Designing an antibody Fv against a ribonuclease P protein

The target is the ribonuclease P protein component from Chloroflexota: MRGEQYLTKNKQYEAVYHNGNYQAGKELVFRILPNGLDFSRCGIVVSRNVGKAVVRNKVKRRVREILGKITLHPGFDIVVIARASAAEAKYSEIKKTAEDILLRAGLLAGEYEGSSSKTD

The starting binder is an antibody Fv: VH: QVQLVQSGPEVKKPGASVKVSCKASGYTFDNYDLSWVRQAPGQGLEWLGWIIVEIDKANYAQKFQGRVTMTTDTSTSTASMELRSLRSDDTAVYYCARTTNLKKGKGLQGSHAGLDPWGQGTLVTVSS VL: DIQMTQSPVSLSASVGDRVTITCRASQSIKKYLNWYQQKPGRAPKLLIYYASKLHTGGPSRFSGRGSETEFSLTISSLQPEDFATYYCQQSYTVPPTFGQGTKLEIK

The predicted pose of the binder on its target:
């Protein structure tokens, strides 16, 4: 995620939860809100069902690493929620889920085959 | 098909507590947040707070901090709101309402944070 | 908190009239404004979201417009089932806040 910043304030998270588009997969949920800025901001949260602090921090770090390798379009506030299944999934499975969600949402840039303008 | 069905009316004395429940059906409960809103007789709408079901995180309006607790039980698809230290001016109809985060096809076109649906409401009367 | 002020507080109109209700925010809320319809004894129903988008199943005679601090709800040809109380609500910041309501009565 080039040039993006982190969501750092509770009110930023609350805005995304309140107004964001909901996109879900097996291991991850994305809540995505246009922010009107020329950059994107991300926050990573862990579902109530993931377990204790060591497991939660490990999952959070892994999701951050996966998202760090993805180039996103600017202008979005994004909250990524790791589900309990993320604690037991392979890195490649989580990565595929993230990419599939971002492709459907039209947020992939640079690694995308150039068909993002198509709509149903 | 999407429904929120609330518990029945309550009559309470000042100083007591009340717990209103809200059972969801027709959608995946964990995928949506829930708000609680009240309406005193002949008055407008007042938001009490909301709960992010997926992460079990509640956020309360400042007026109700310390007096309200919002919880969910995902196994029964049920949300609950408890209001403590009741006063006569807490007499109102209490609503649960789902935040609309519906996906509408590809891309980010979808609902922005409207409340839909609403439960039928629960009258709570606080009198001596 | 962001204050939402509706006007008029009440109005009477005839079937077939064009009716407009306004809502003003105390600061910019961009387009994060919703409209609800509430009939006596009933829960509110979402009618318009994101200032101008008609909620699924809503009648096309309802339209919303506005941005920043000034918003309106218009009914192009009033029907008997439209008399109700209408509320605007900002969803830009927490806490979400409602206007005081506009009661629409049929003459």
């Amino acid at each position: 995620m080039r040039g993006e910043q982190y969501l750092t304030k509770n009110k930023q998270y609350e805005a995304v939860y309140h107004n964001g588009n909901y996109q879900a997969g097996k291991e991850l949920v994305f809540r995505i809100l246009p922010n009107g800025l020329d950059f994107s901001r991300c926050g990573i949260v862990v579902s109530r069902n993931v377990g204790k602090a060591v497991v939660r921090n490990k999952v959070k770090r892994r999701v951050r690493e996966i998202l760090g390798k993805i180039t996103l379009h600017p202008g979005f506030d994004i909250v990524v929620i790791a589900r309990a299944s993320a604690a037991e999934a392979k890195y490649s499975e989580i990565k595929k889920t993230a990419e599939d969600i971002l492709l459907r949402a039209g947020l992939l840039a640079g690694e995308y085959e150039g068909s993002s303008s198509k709509t149903d | 098909q999407v429904q929120l069905v609330q518990s029945g009316p309550e009559v309470k004395k000042p100083g007591a507590s009340v717990k209103v429940s809200c059972k969801a059906s027709g959608y995946t409960f964990d995928n949506y947040d829930l708000s609680w809103v009240r309406q005193a007789p002949g008055q407008g709408l007042e938001w009490l707070g909301w709960i992010i079901v997926e992460i079990d995180k509640a956020n309360y309006a400042q007026k109700f901090q310390g007096r309200v607790t919002m919880t969910t039980d995902t196994s029964t698809s049920t949300a609950s709101m408890e209001l403590r230290s009741l006063r006569s001016d807490d007499t109102a109809v209490y609503y649960c309402a789902r935040t609309t985060n519906l996906k509408k096809g590809k891309g980010l076109q979808g609902s922005h944070a409207g409340l839909d649906p609403w439960g039928q409401g629960t009258l709570v009367t606080v009198s001596s | 908190d962001i204050q939402m002020t509706q006007s008029p507080v009440s109005l009477s109109a005839s079937v077939g009239d064009r009716v407009t209700i306004t809502c003003r925010a105390s600061q910019s809320i961009k387009k994060y404004l919703n409209w609800y319809q509430q009939k006596p004894g009933r829960a509110p129903k979402l009618l318009i979201y994101y200032a101008s988008k008609l909620h699924t199943g809503g009648p096309s005679r309802f339209s919303g417009r506005g941005s920043e601090t000034e918003f309106s709800l218009t009914i192009s040809s009033l029907q008997p089932e439209d008399f109700a109380t209408y509320y605007c609500q900002q969803s830009y910041t927490v806490p979400p806040t409602f206007g005081q309501g506009t009661k629409l009565e049929i003459k």

Binder residues carry H: for the heavy chain or L: for the light chain, numbered sequentially along each, and target residues have no prefix. All structures and binding effects here are computed predictions, with nothing measured in a laboratory.

The site spans a helix bearing Y17, H18 and N19, strands bearing Y22, R31 and I81, and loops bearing R48 and R83. CDR-H2 lays nonpolar side chains against Y17, H18 and I81, while H:D33, H:E54 and H:D56 form salt bridges with R31, R83 and R48, respectively. CDR-H3 runs along N21 to Q23, and CDR-L3 meets H18. Each mutant is built on and compared with the baseline, the best design so far.

The first mutant is H:E54W+H:N101D+L:Y32V. Besides its salt bridge, H:E54 hydrogen bonds to S47 and the R48 backbone. H:N101 rests on Y22, and L:Y32 has no consistent contact. Adding these substitutions should make binding much weaker. The mutant cannot be placed reliably on the target, so its contacts are unknown. Trading a paired charge for a bulky ring is a plausible cause, though the other substitutions may share the blame.

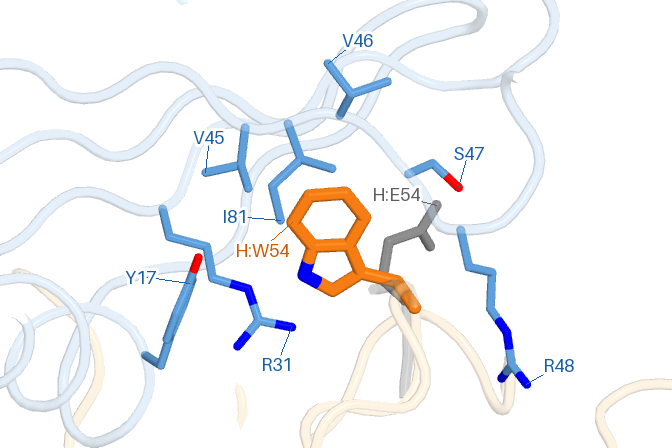
H:E54W is overlaid on the earlier pose near S47, R48 and I81, with the old side chain gray, the new one orange and target residues blue. Here and below, any dashes link polar atoms that lie close in one sampled model; only those that persist from model to model count as bonds in the text.

In H:V53P+H:K106G+H:A113L, the original valine bonds to R48 through its backbone, the lysine lies against D120, and the alanine has no regular partner. Predicted binding worsens. H:P53 keeps the backbone bond, H:G106 only grazes R104, and H:L113 finds no partner, although H:L108 now meets A105. The lost D120 contact or altered loop flexibility could be responsible.

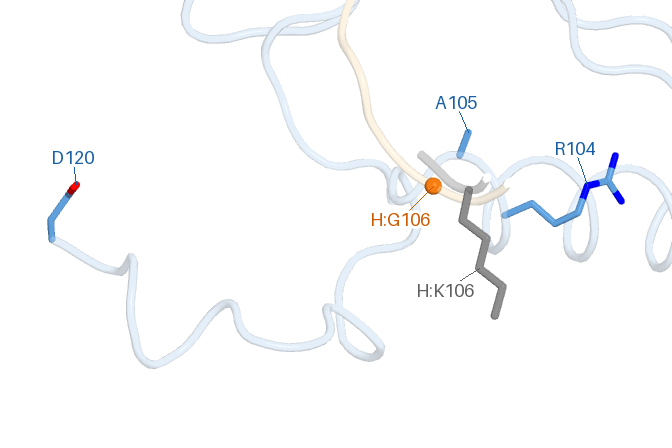
H:K106G is shown with target R104, A105 and D120.

L:P96D replaces a CDR-L3 proline that makes no lasting contact. The modeled complex suggests that it tightens binding greatly, and it becomes the baseline. L:D96 hydrogen bonds to H18, and the backbones of L:S91 and L:Y92 gain bonds to H18 and N19, respectively. A carboxylate readily accepts a hydrogen bond from histidine, and this probably settles the whole loop against the helix.

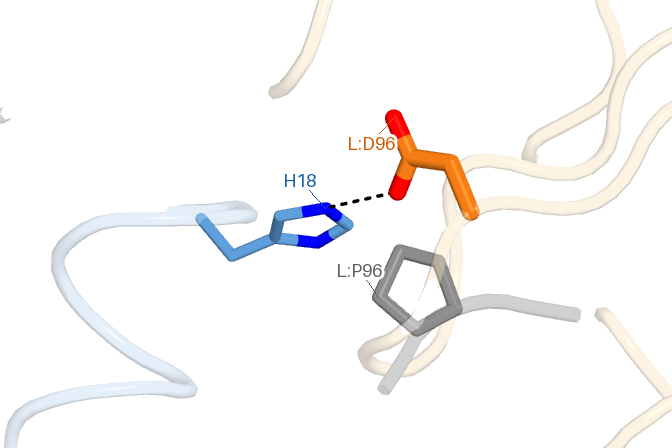
L:P96D is shown with target H18.

Next is H:N101Y+H:G110R+L:Y32K. H:N101 touches Y22, H:G110 has no stable contact, and L:Y32 now rests on N19. Relative to the baseline, predicted binding deteriorates sharply. H:Y101 stays on Y22, H:R110 brushes N21, and L:K32 bonds to N19, but H:V53, H:E54 and H:T74 lose contacts with R48. The larger CDR-H3 residues may shift the binder off that target loop.

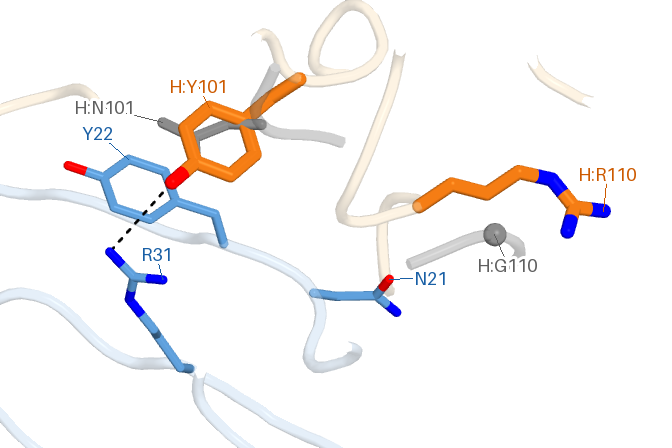
H:N101Y+H:G110R is shown with target N21, Y22 and R31.

L:D96A changes the aspartate that bonds to H18. This substitution should make binding much weaker. Alanine makes no sustained contact, and packing is also lost between H:E54 and I81 and between L:V94 and E14. Since alanine cannot stand in for aspartate, the earlier gain likely comes from the polar side chain rather than from simply removing proline.

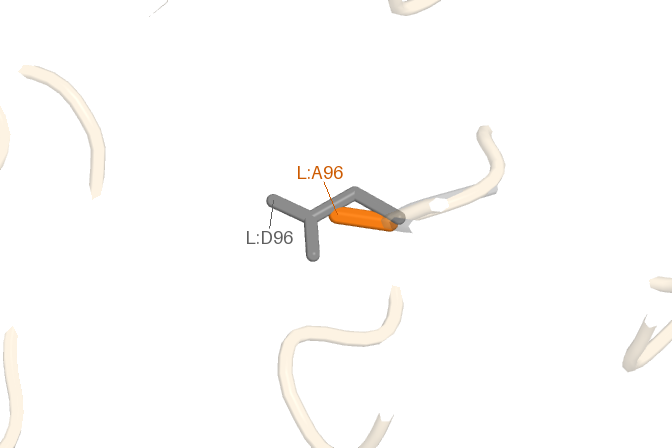
L:D96A is shown with the old binder overlaid on the new pose and no target residue near enough to draw.

H:K104N+H:K106Y+L:D96T replaces a lysine near the like-charged R104, a lysine currently without a partner, and the aspartate bonded to H18. Computed binding worsens greatly. Neither new heavy-chain residue engages the target, L:T96 scarcely reaches H18, and H:W50 loses its packing against Y17 and H18. Any relief of charge repulsion seems outweighed by a poorer hold on the helix.

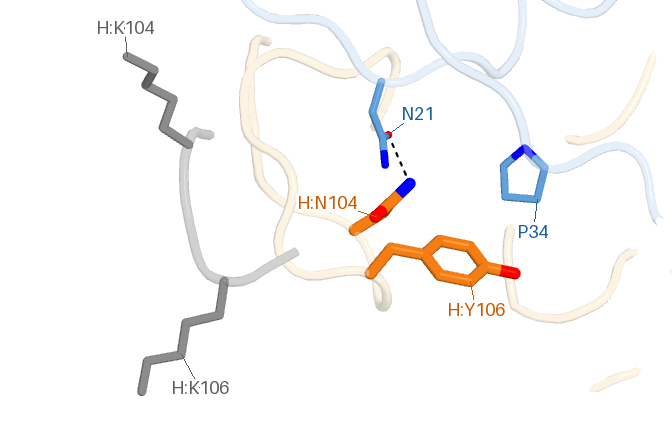
H:K104N+H:K106Y is shown with target N21 and P34, the old binder overlaid on the new pose.

H:N101R+H:L108M alters the asparagine on Y22 and a leucine lying against N21, I32 and F76. The modeled complex suggests tighter binding, and both substitutions enter the baseline. H:R101 stays on Y22, despite the nearby positive charge of R31, while H:M108 rests on Q23. H:Q109 gains a backbone-to-backbone bond with Y22, H:T74 bonds to N49, and H:I55 meets V45, though some contacts with R48, N19 and H18 disappear. CDR-H3 may fit the strand better, but neither substitution can be credited alone.

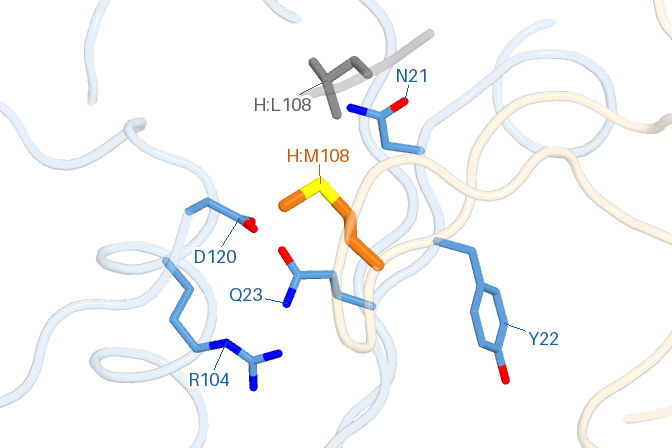
H:L108M is shown with target N21, Y22 and Q23, the old binder overlaid on the new pose.

H:I52D changes a CDR-H2 isoleucine that sits against Y17. Relative to the baseline, predicted binding deteriorates severely. No dependable pose emerges, so the explanation rests on chemistry: a carboxylate is costly to strip of water and probably a poor replacement for hydrocarbon against an aromatic ring.

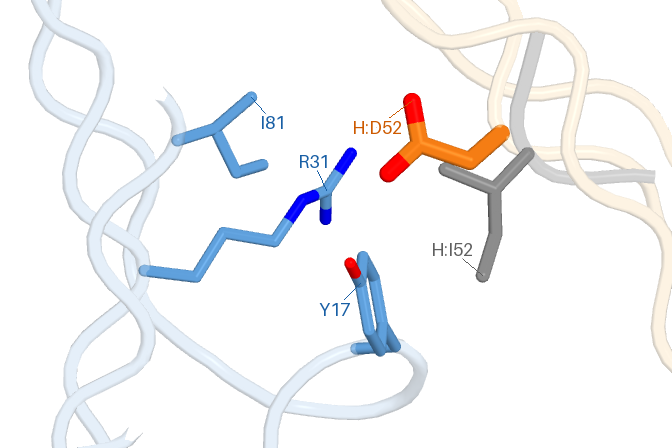
H:I52D is shown with target Y17, R31 and I81.

L:D96T now appears alone, again replacing the hydrogen-bond partner of H18. It should make binding weaker. Threonine holds no steady contact with the target. Its hydroxyl can form hydrogen bonds but sits closer to the backbone, suggesting that this position needs reach as well as polarity.

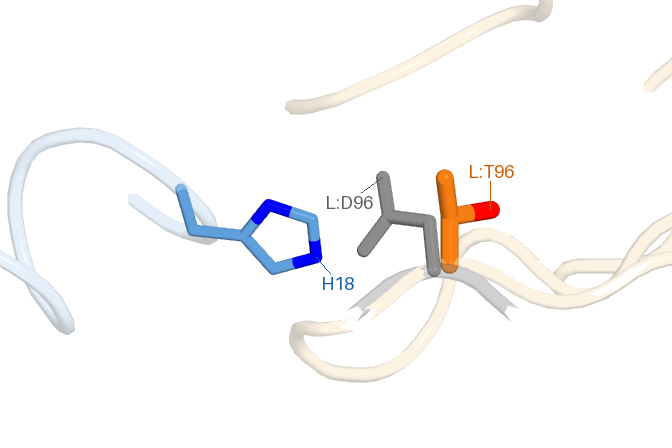
L:D96T is shown with target H18.

Consider H:N59Y+H:H112N+L:D96Q. H:N59 only skims E14, H:H112 meets H18 through packing and a backbone bond, and L:D96 bonds to H18. Predicted binding improves, and this mutant becomes the baseline. H:Y59 hydrogen bonds to N10 and lies against E14 and Y17, and H:W50 also gains E14. H:N112 hardly touches H18, but L:Q96 preserves the hydrogen bond, so a negative charge there appears dispensable. Wider coverage of the helix is the likely benefit, although this mutant cannot separate the substitutions.

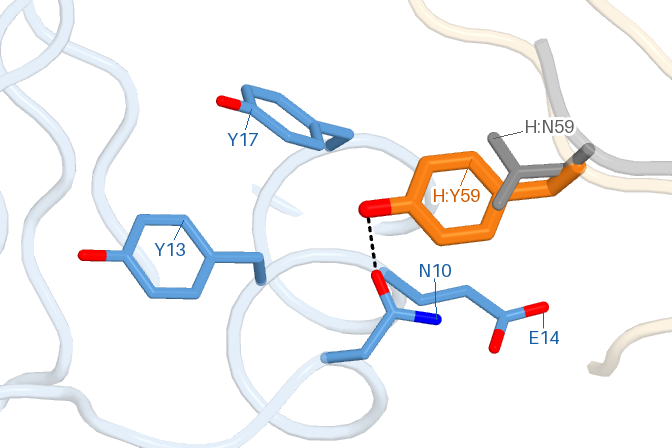
H:N59Y is shown with target N10, Y13, E14 and Y17.

H:Y59V exchanges the tyrosine touching N10, E14 and Y17. The modeled complex suggests that this loosens binding. Valine keeps only E14, while H:W50 leaves E14 and H:M108 loses a backbone bond to Q23. This single substitution supports a role for the tyrosine, probably because its long ring and hydroxyl span more of the helix.

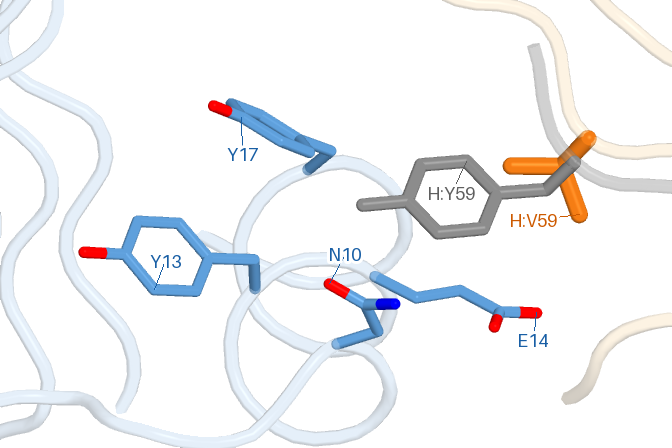
H:Y59V is shown with target N10, Y13, E14 and Y17.

L:Y92N replaces a tyrosine whose backbone bonds to N19. Predicted binding persists essentially unchanged, and the baseline keeps its tyrosine. Asparagine makes the same backbone bond, which presumably depends little on the side chain.

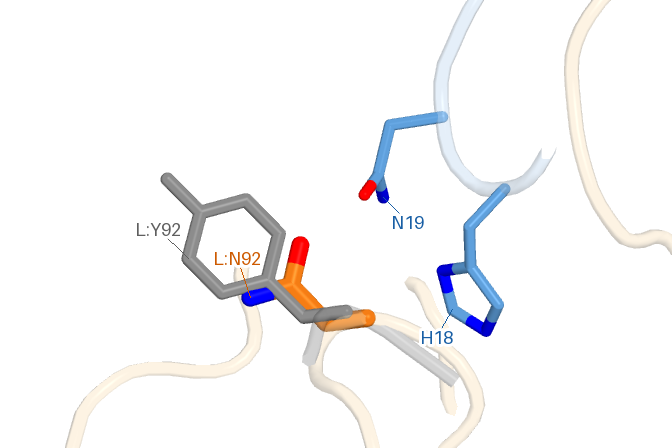
L:Y92N is shown with target H18 and N19.

H:Y59F+L:V94N changes the tyrosine on N10, E14 and Y17 together with a valine resting on H18. The pair should make binding weaker. H:F59 retains the packing but lacks the bond to N10, and L:N94 turns from H18 to bond with E14. H:N112 and L:S91 gain contacts with H18. The cost may lie in the missing hydroxyl, the lost valine packing, or both.

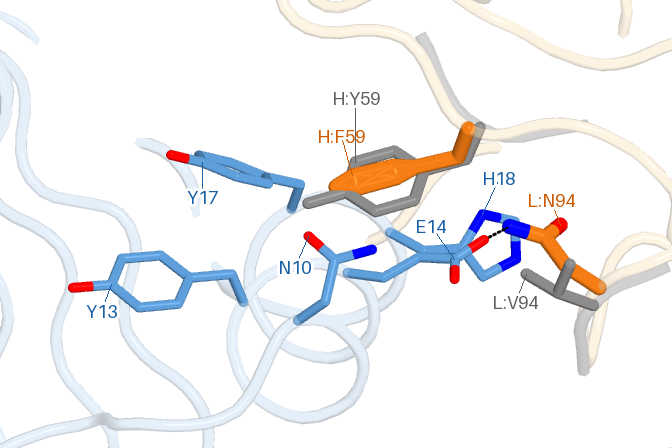
H:Y59F+L:V94N is shown with target N10, E14, Y17 and H18.

H:Y59N+H:S111H replaces that same tyrosine and a serine that touches N19 and bonds to its backbone. Computed binding worsens. H:N59 reaches only E14, while H:H111 still touches N19 but trades that bond for one from its own backbone to N21. H:K57 picks up Y17. As with valine at H:59, H:W50 leaves E14 and H:M108 loses its Q23 bond, which points tentatively to the missing tyrosine.

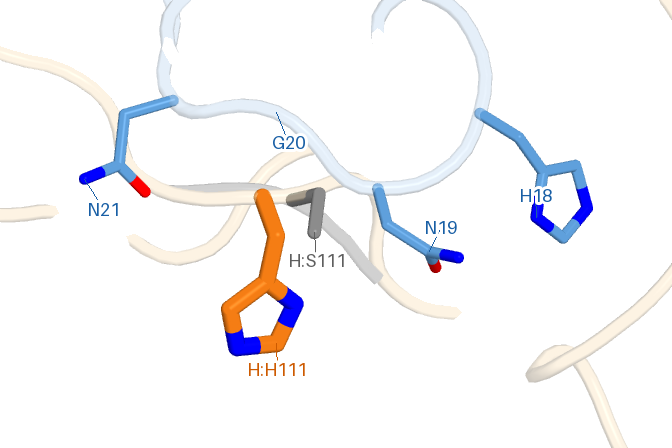
H:S111H is shown with target H18, N19, G20 and N21.

The best design overall carries H:N59Y+H:N101R+H:L108M+H:H112N+L:P96Q. Its interface is modeled with confidence, and it is predicted to bind far better than the start: VH: QVQLVQSGPEVKKPGASVKVSCKASGYTFDNYDLSWVRQAPGQGLEWLGWIIVEIDKAYYAQKFQGRVTMTTDTSTSTASMELRSLRSDDTAVYYCARTTRLKKGKGMQGSNAGLDPWGQGTLVTVSS VL: DIQMTQSPVSLSASVGDRVTITCRASQSIKKYLNWYQQKPGRAPKLLIYYASKLHTGGPSRFSGRGSETEFSLTISSLQPEDFATYYCQQSYTVPQTFGQGTKLEIK

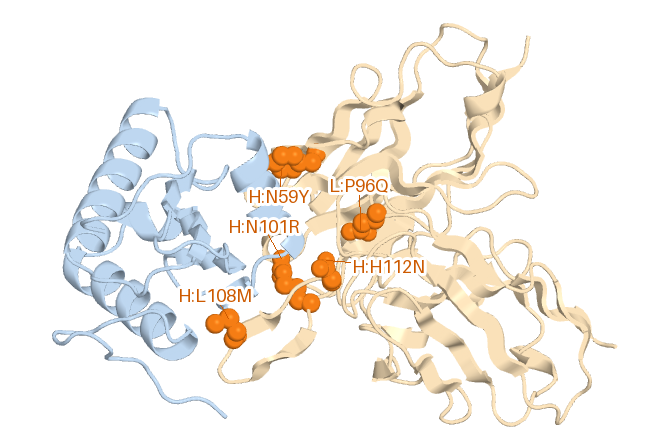
The final complex is shown with the target pale blue, the binder pale orange and side chains that differ from the start as orange spheres.

The predictions favor a binder that holds the target helix from both chains. At L:96 they favor a hydrogen-bonding side chain that reaches H18, aspartate or glutamine, over proline, alanine or threonine. At H:59 they favor tyrosine, covering E14 and Y17 while bonding to N10. Nonpolar H:W50, H:I52, H:I55 and L:V94 complete the packing around Y17 and H18. Along the strand, H:R101 and H:M108 are favored as a pair, while L:92 works through its backbone and tolerates asparagine.

The favored design also keeps acidic H:D33, H:E54 and H:D56 opposite the target's arginines. The changes to avoid, by these predictions, are an acid at H:52, a small residue at H:59 and anything at L:96 that gives up the H18 bond. Tryptophan at H:54 and tyrosine at H:101 with arginine at H:110 also look unfavorable, though that evidence comes only from combined substitutions.